Scientist: The loop lysine that normally carries a lipoyl group is the landmark of this site on glycine cleavage system H protein. The target sequence is: MAEEYEVRAIPSYTKEDTWVRIMPDGMVKIGITDFAQKMLNEIVAVSLPDVGSEVRQMQIFGSVESVKSVSDVYSPISGKVKEVNEKVLEEPAILNQDPYDAGWLLVVEPAKLDEELKNLLNADAYKALIQEKGH

The starting minibinder is: MSEEERRKYERKLARYQRLLRQALELLEEIEREMRNAGHGSPSRRRALAREYRRLIRIRDRFQRQIAKARRKLQ

Modelled complex:
Amino acid sequence: MAEEYEVRAIPSYTKEDTWVRIMPDGMVKIGITDFAQKMLNEIVAVSLPDVGSEVRQMQIFGSVESVKSVSDVYSPISGKVKEVNEKVLEEPAILNQDPYDAGWLLVVEPAKLDEELKNLLNADAYKALIQEKGH
Amino acid sequence: MSEEERRKYERKLARYQRLLRQALELLEEIEREMRNAGHGSPSRRRALAREYRRLIRIRDRFQRQIAKARRKLQ
């Protein structure tokens, strides 16, 4: 049986198919998972918050769109948006090609990182979750 | 412009032309549904109107991407 969905070992994950990766400078990068982009198929639009906005753990900060559907995007971590990926806004297809590296959505300065990481899934737990969802 | 760069914009143009056709097909379908739902519930009419506005927005985005790609290929 071929593997359908990539799950990276390093990030932490939400049940809503987002990932967060801690960067050396203490900021976090946030994006959508390989599972999420495959469920959407061809992504044609992305909506992201302004730099300086606040995001909150498990609350919607933006959306990703195919021709037929829209998916809300939930933040894995609370904090202040420091950067948005302008390349993804211009070329949403990056999310289909490379959701974990080039396809990052936000850089966030976390407010309660150590506390909030406890609410997230590791790679194994997320992999188990998407096995159940992937029909 | 390099040959690789030209091929990139040619692929983009073809992609957005296909996506535009899909959006236009869906717009025709939703326009028919909106005409047929003239006596439907207010919540159904609002949902159809929301989807119509979404499809218009992405149609306009595809048209802009097509125009941009054509300018690059000039």

How do they meet?

Colleague: Every structure and change in binding here is a computed prediction, with nothing measured. The binder's two helices present basic side chains to the target's Glu42, Glu65, Glu90 and Glu91, and hydrophobic ones to its Val44 and Val67. The landmark lysine is the target's Lys68.

Scientist: What does R15H, in the first helix, do in the opening round?

Colleague: Computed binding goes down. The binder's Arg15 forms a salt bridge with target Glu42 and a hydrogen bond to the backbone of target Ile43. Histidine, shorter and mostly neutral, manages only a hydrogen bond to Glu42, which probably explains the loss.

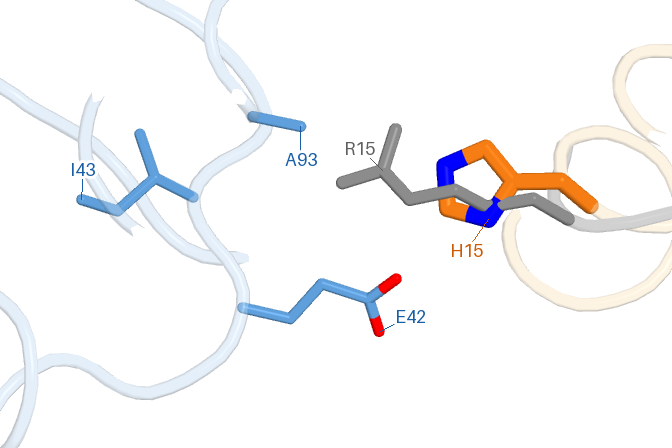
R15H beside target Glu42, Ile43 and Ala93, with the old side chain gray, the new one orange and target residues blue. The close-ups each come from a single predicted structure, whose polar contacts are dashed; the text counts only contacts that most of the models share.

Scientist: And R54Q, in the second helix?

Colleague: Predicted affinity falls sharply. The binder's Arg54 pairs with target Glu65, rests against Val70 and hydrogen-bonds to the backbone of Ser66 and Val67. Glutamine lacks that charge and reach, and the variant cannot be placed reliably.

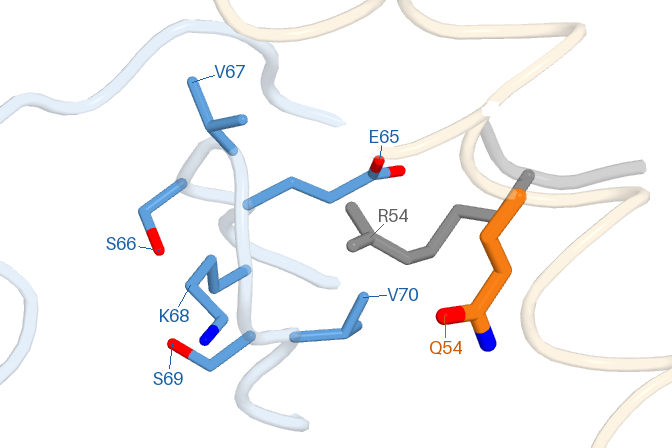
R54Q with target residues Glu65 through Val70.

Scientist: What about R15P, R57K, I58T and R61Q together?

Colleague: They score far below the parent sequence, and the binding geometry is uncertain. Proline may disrupt the first helix, threonine replaces a hydrophobic contact with target Val67, and binder positions 57 and 61 lose arginines that engage the target. No single edit can be blamed.

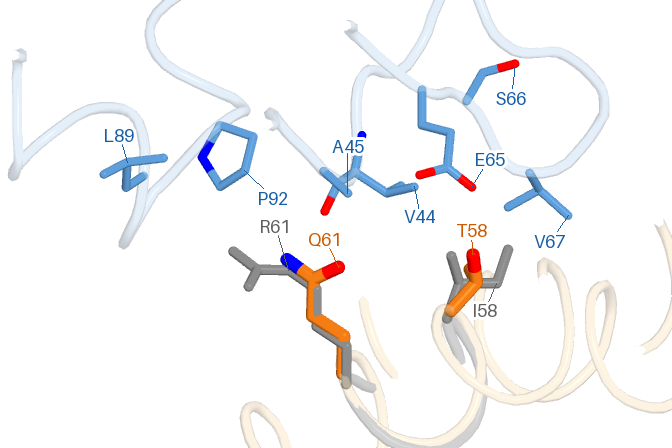
R61Q and I58T laid onto the parent's pose, near target Val44, Val67, Leu89 and Pro92.

Scientist: How do Q22E, L27I, R61L and Q63R fare?

Colleague: Predicted affinity rises, and this becomes the parent sequence. The binder's Arg61 hydrogen-bonds to the target backbone at Val44 and Leu89, whereas Leu61 only grazes Val44 and Ala45. Binder residue 22 still skims target Val67, and 27 and 63 make no lasting contact. These contacts do not explain the gain.

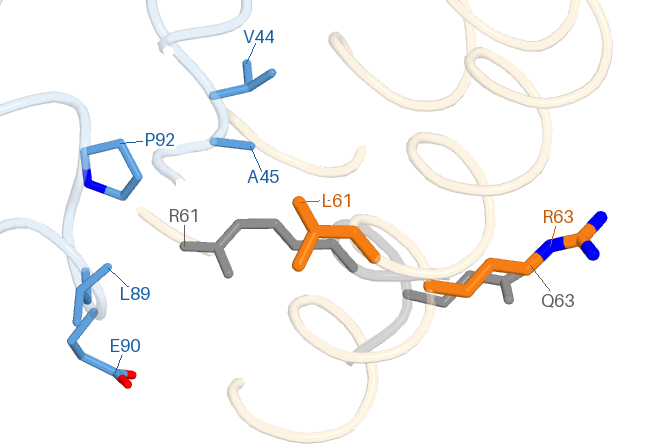
R61L and Q63R with target Val44, Ala45, Leu89 and Pro92.

Scientist: What happens with K8Y, early in the first helix?

Colleague: Predicted binding is essentially unchanged, so the edit is not kept. The lysine has no stable partner, and tyrosine merely brushes target Glu91.

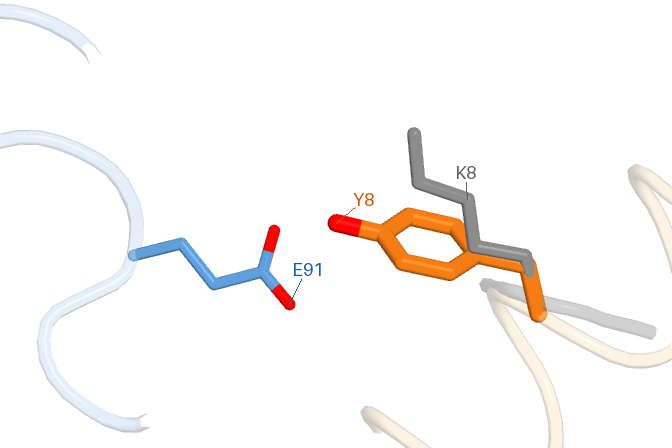
K8Y near target Glu91.

Scientist: And a round combining E22Y, A23L, L55Y and F62W?

Colleague: Computed binding goes down steeply, leaving no dependable model of the complex. All four binder positions lie near target Val67, with Phe62 also resting on target Val44. Every replacement is larger, so crowding is a plausible cause.

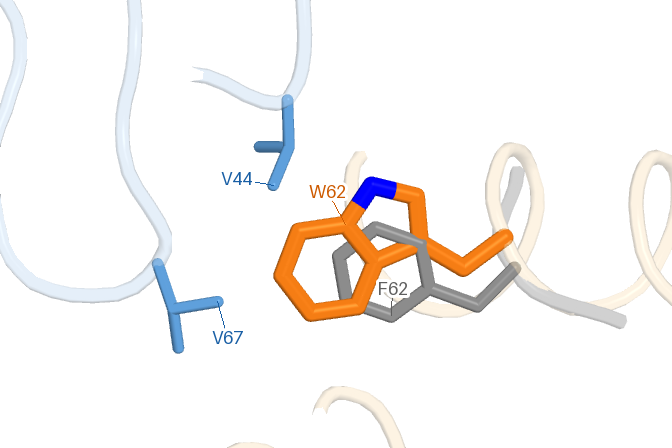
F62W laid onto the parent's pose, beside target Val44 and Val67.

Scientist: What does F62L do, in the second helix?

Colleague: It scores above the parent sequence and is carried forward. Leucine only lightly meets target Val44 and Val67, where phenylalanine sits snugly. Around it, binder Ile58 gains contact with Val44, binder Leu19 shifts from Val44 to Val67, and binder Lys12 pairs with target Glu91. The binder's Arg15 loses its salt bridge and backbone hydrogen bond. The smaller side chain may let its neighbours settle better over the valines.

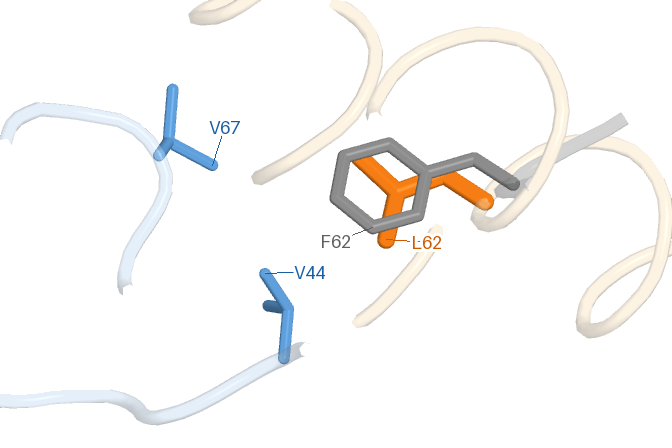
F62L beside target Val44 and Val67.

Scientist: How about R18L, L26E, E51Q and K68T?

Colleague: Predicted binding is greatly reduced. The binder's Arg18 salt bridge to target Glu42 disappears, although binder Arg15 regains one and the new Glu26 pairs with target Lys68. Binder position 51 stays marginal, and the binder's own residue 68 has no steady partner either way. Losing Arg18 or the hydrophobic Leu26 may outweigh the new pairs.

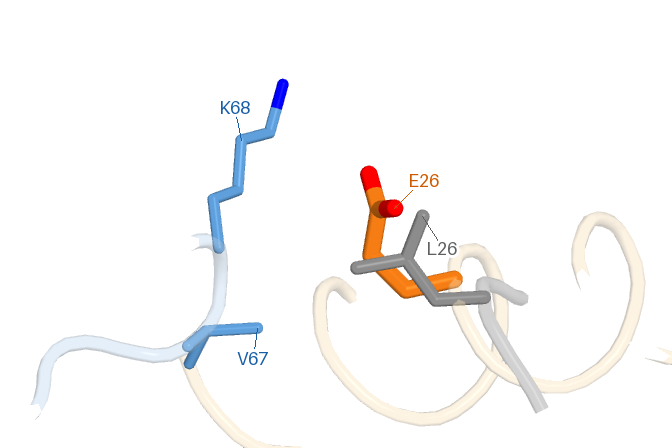
L26E beside target Val67 and Lys68.

Scientist: What comes of E3A, near the binder's amino terminus?

Colleague: Predicted affinity holds about level, and the parent sequence stays. Neither side chain engages the target.

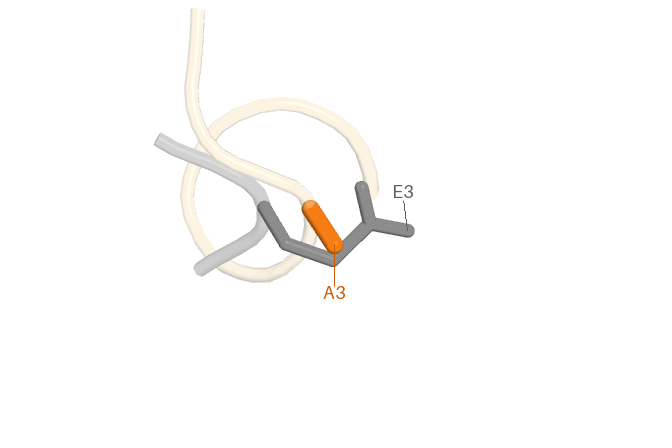
E3A, with no target residue close enough to draw.

Scientist: And R54Y?

Colleague: It scores far below the parent sequence. Tyrosine hydrogen-bonds to the target backbone at Ser66 and Ser69 and leans on target Lys68, but arginine's salt bridge to Glu65 is gone. Binder Lys12 and Ile58 also let go of Glu91 and Val44. Filling the space apparently cannot replace the charge pair.

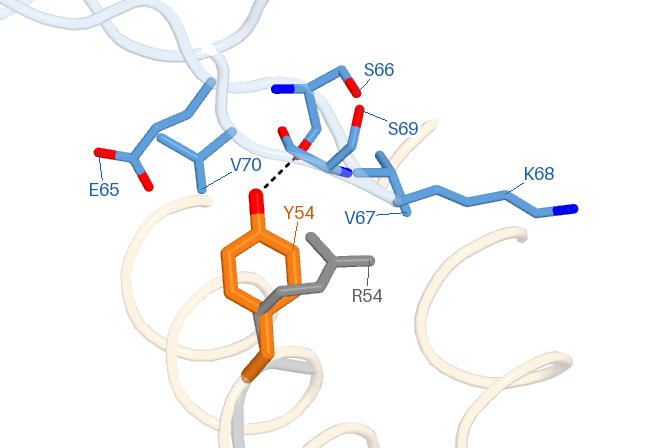
R54Y with target Glu65 through Val70, the old binder laid onto the new pose.

Scientist: What about serine there, R54S?

Colleague: Computed binding goes down heavily. Serine just reaches target Val70 and makes none of arginine's polar bonds, presumably being too short. A new contact between binder Leu55 and target Val67 does not compensate.

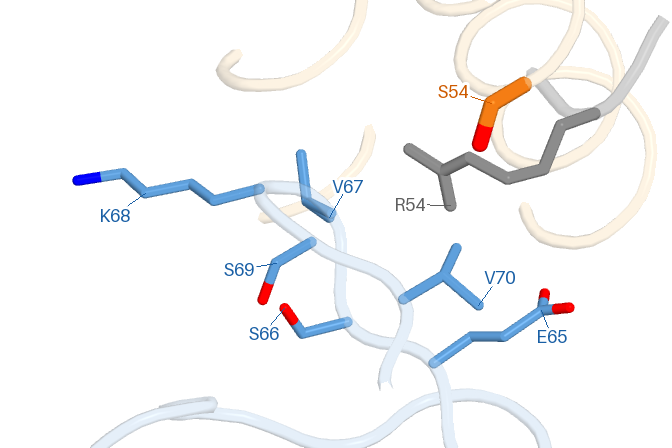
R54S with target residues Glu65 through Val70.

Scientist: How does the round with R18K, A23V, L55M and R57K turn out?

Colleague: Predicted affinity falls a long way. The binder's Lys57 preserves the salt bridge to target Glu65, and its Val23 and Met55 press closer to target Val67. However, binder Leu19 loses Val67, and Lys18 fails to hold target Glu42. Keeping a charge need not keep its contact.

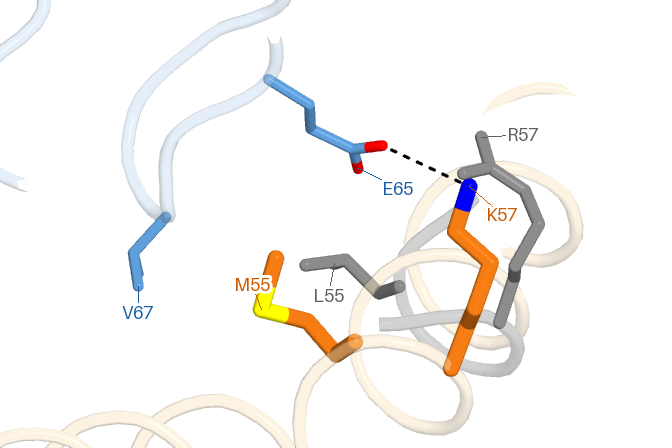
R57K and L55M beside target Glu65 and Val67.

Scientist: And A23V alone, in the first helix?

Colleague: Predicted binding is reduced. Valine sits against target Val67, which alanine scarcely reaches, so added contact does not account for the result. Its branched side chain may fit awkwardly, or suit the helix less well.

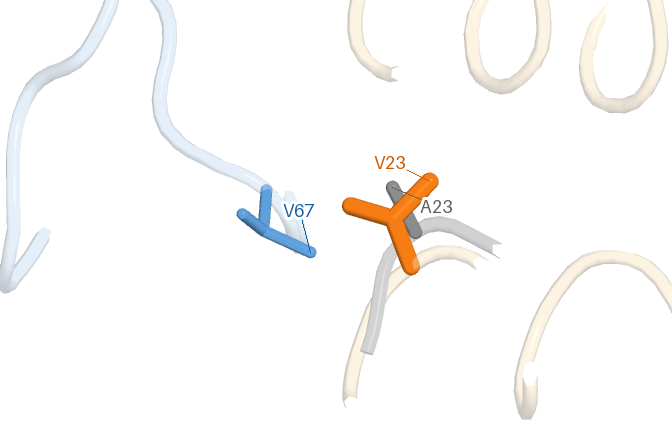
A23V beside target Val67.

Scientist: What do K12R, R15E, E22Q and R54Q give?

Colleague: Computed binding goes far down, and no trustworthy placement emerges. R15E puts an acid at a position facing target Glu42, inviting repulsion. R54Q removes a partner of target Glu65 and is damaging alone in the starting design, though its share here is unknown.

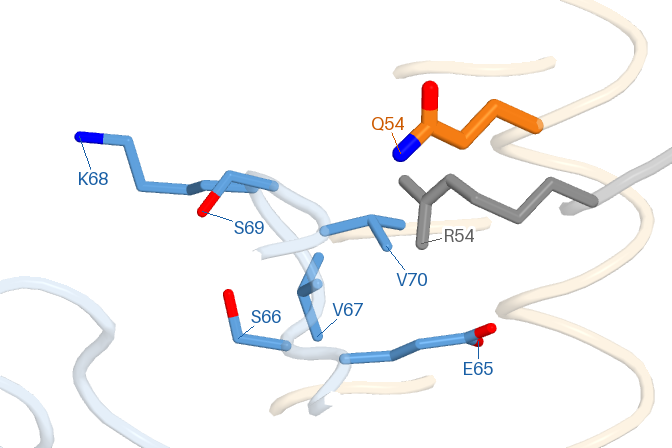
R54Q with target Glu65, Ser66, Val67 and Val70.

Scientist: And R18L, A23R, R54D and I58V?

Colleague: That variant scores far below the parent sequence, with its contacts unresolved. It removes arginines paired with target Glu42 and Glu65, adds bulk beside target Val67 and shortens the side chain covering target Val44. Any of these could contribute.

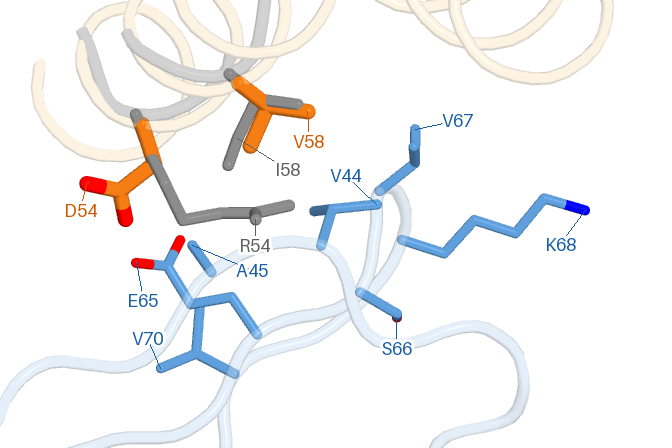
R54D and I58V laid onto the parent's pose, near target Val44, Glu65, Val67 and Val70.

Scientist: What does R54E do?

Colleague: Predicted affinity falls steeply, and the complex cannot be modelled with confidence. Glutamate probably repels target Glu65, and it cannot donate the hydrogen bonds that arginine offers the loop backbone.

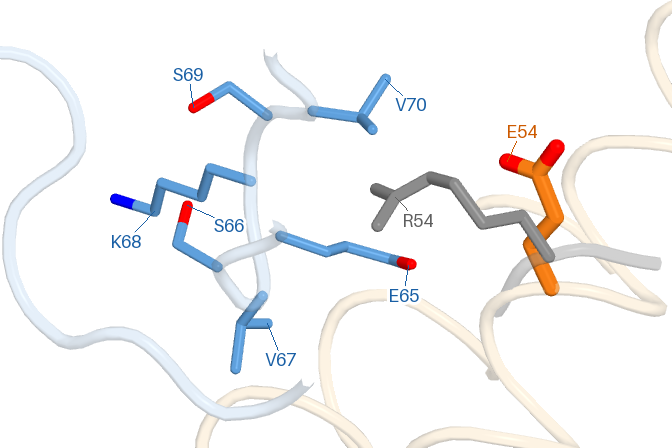
R54E with target residues Glu65 through Val70.

Scientist: How about L26I, in the first helix?

Colleague: Computed binding stays about the same, and the edit is not kept. Leucine lies against target Lys68, whereas isoleucine only skims it and Val67. Binder Leu55 gains contact with Val67, perhaps offsetting that.

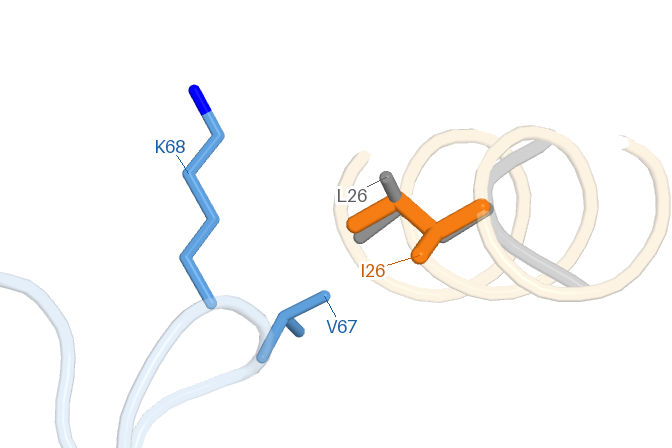
L26I beside target Val67 and Lys68.

Scientist: Which design comes out best overall?

Colleague: The one carrying Q22E, L27I, R61L, F62L and Q63R, with predicted binding improved over the start and a confidently modelled interface: MSEEERRKYERKLARYQRLLREALELIEEIEREMRNAGHGSPSRRRALAREYRRLIRIRDLLRRQIAKARRKLQ

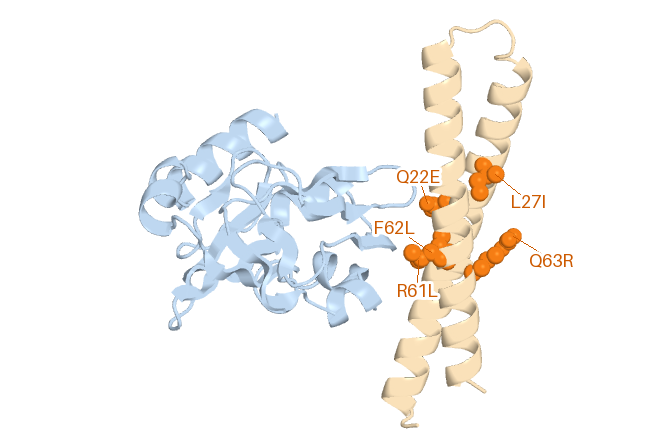
The final complex, with the target pale blue, the binder pale orange and side chains that differ from the start as orange spheres.

Scientist: So what does this target want from a binder?

Colleague: The predictions most clearly favor arginine at binder position 54, where it pairs with target Glu65 and hydrogen-bonds to the adjoining loop backbone. Glutamine, tyrosine, serine and glutamate each do far worse. Binder position 15 prefers arginine to histidine. The binder's Lys12, Arg18 and Arg57 meet target Glu91, Glu42 and Glu65 respectively, although none is edited alone.

The favored design also covers the target's Val67 and Val44 with binder Leu19 and Ile58. Nearby, modest size suits the binder: leucine over phenylalanine at 62, alanine over valine at 23, and either leucine or isoleucine at 26, beside target Lys68. The predictions argue against replacing Arg54 and, less certainly because the edits come in groups, against giving up Arg18 or piling bulky side chains around target Val67.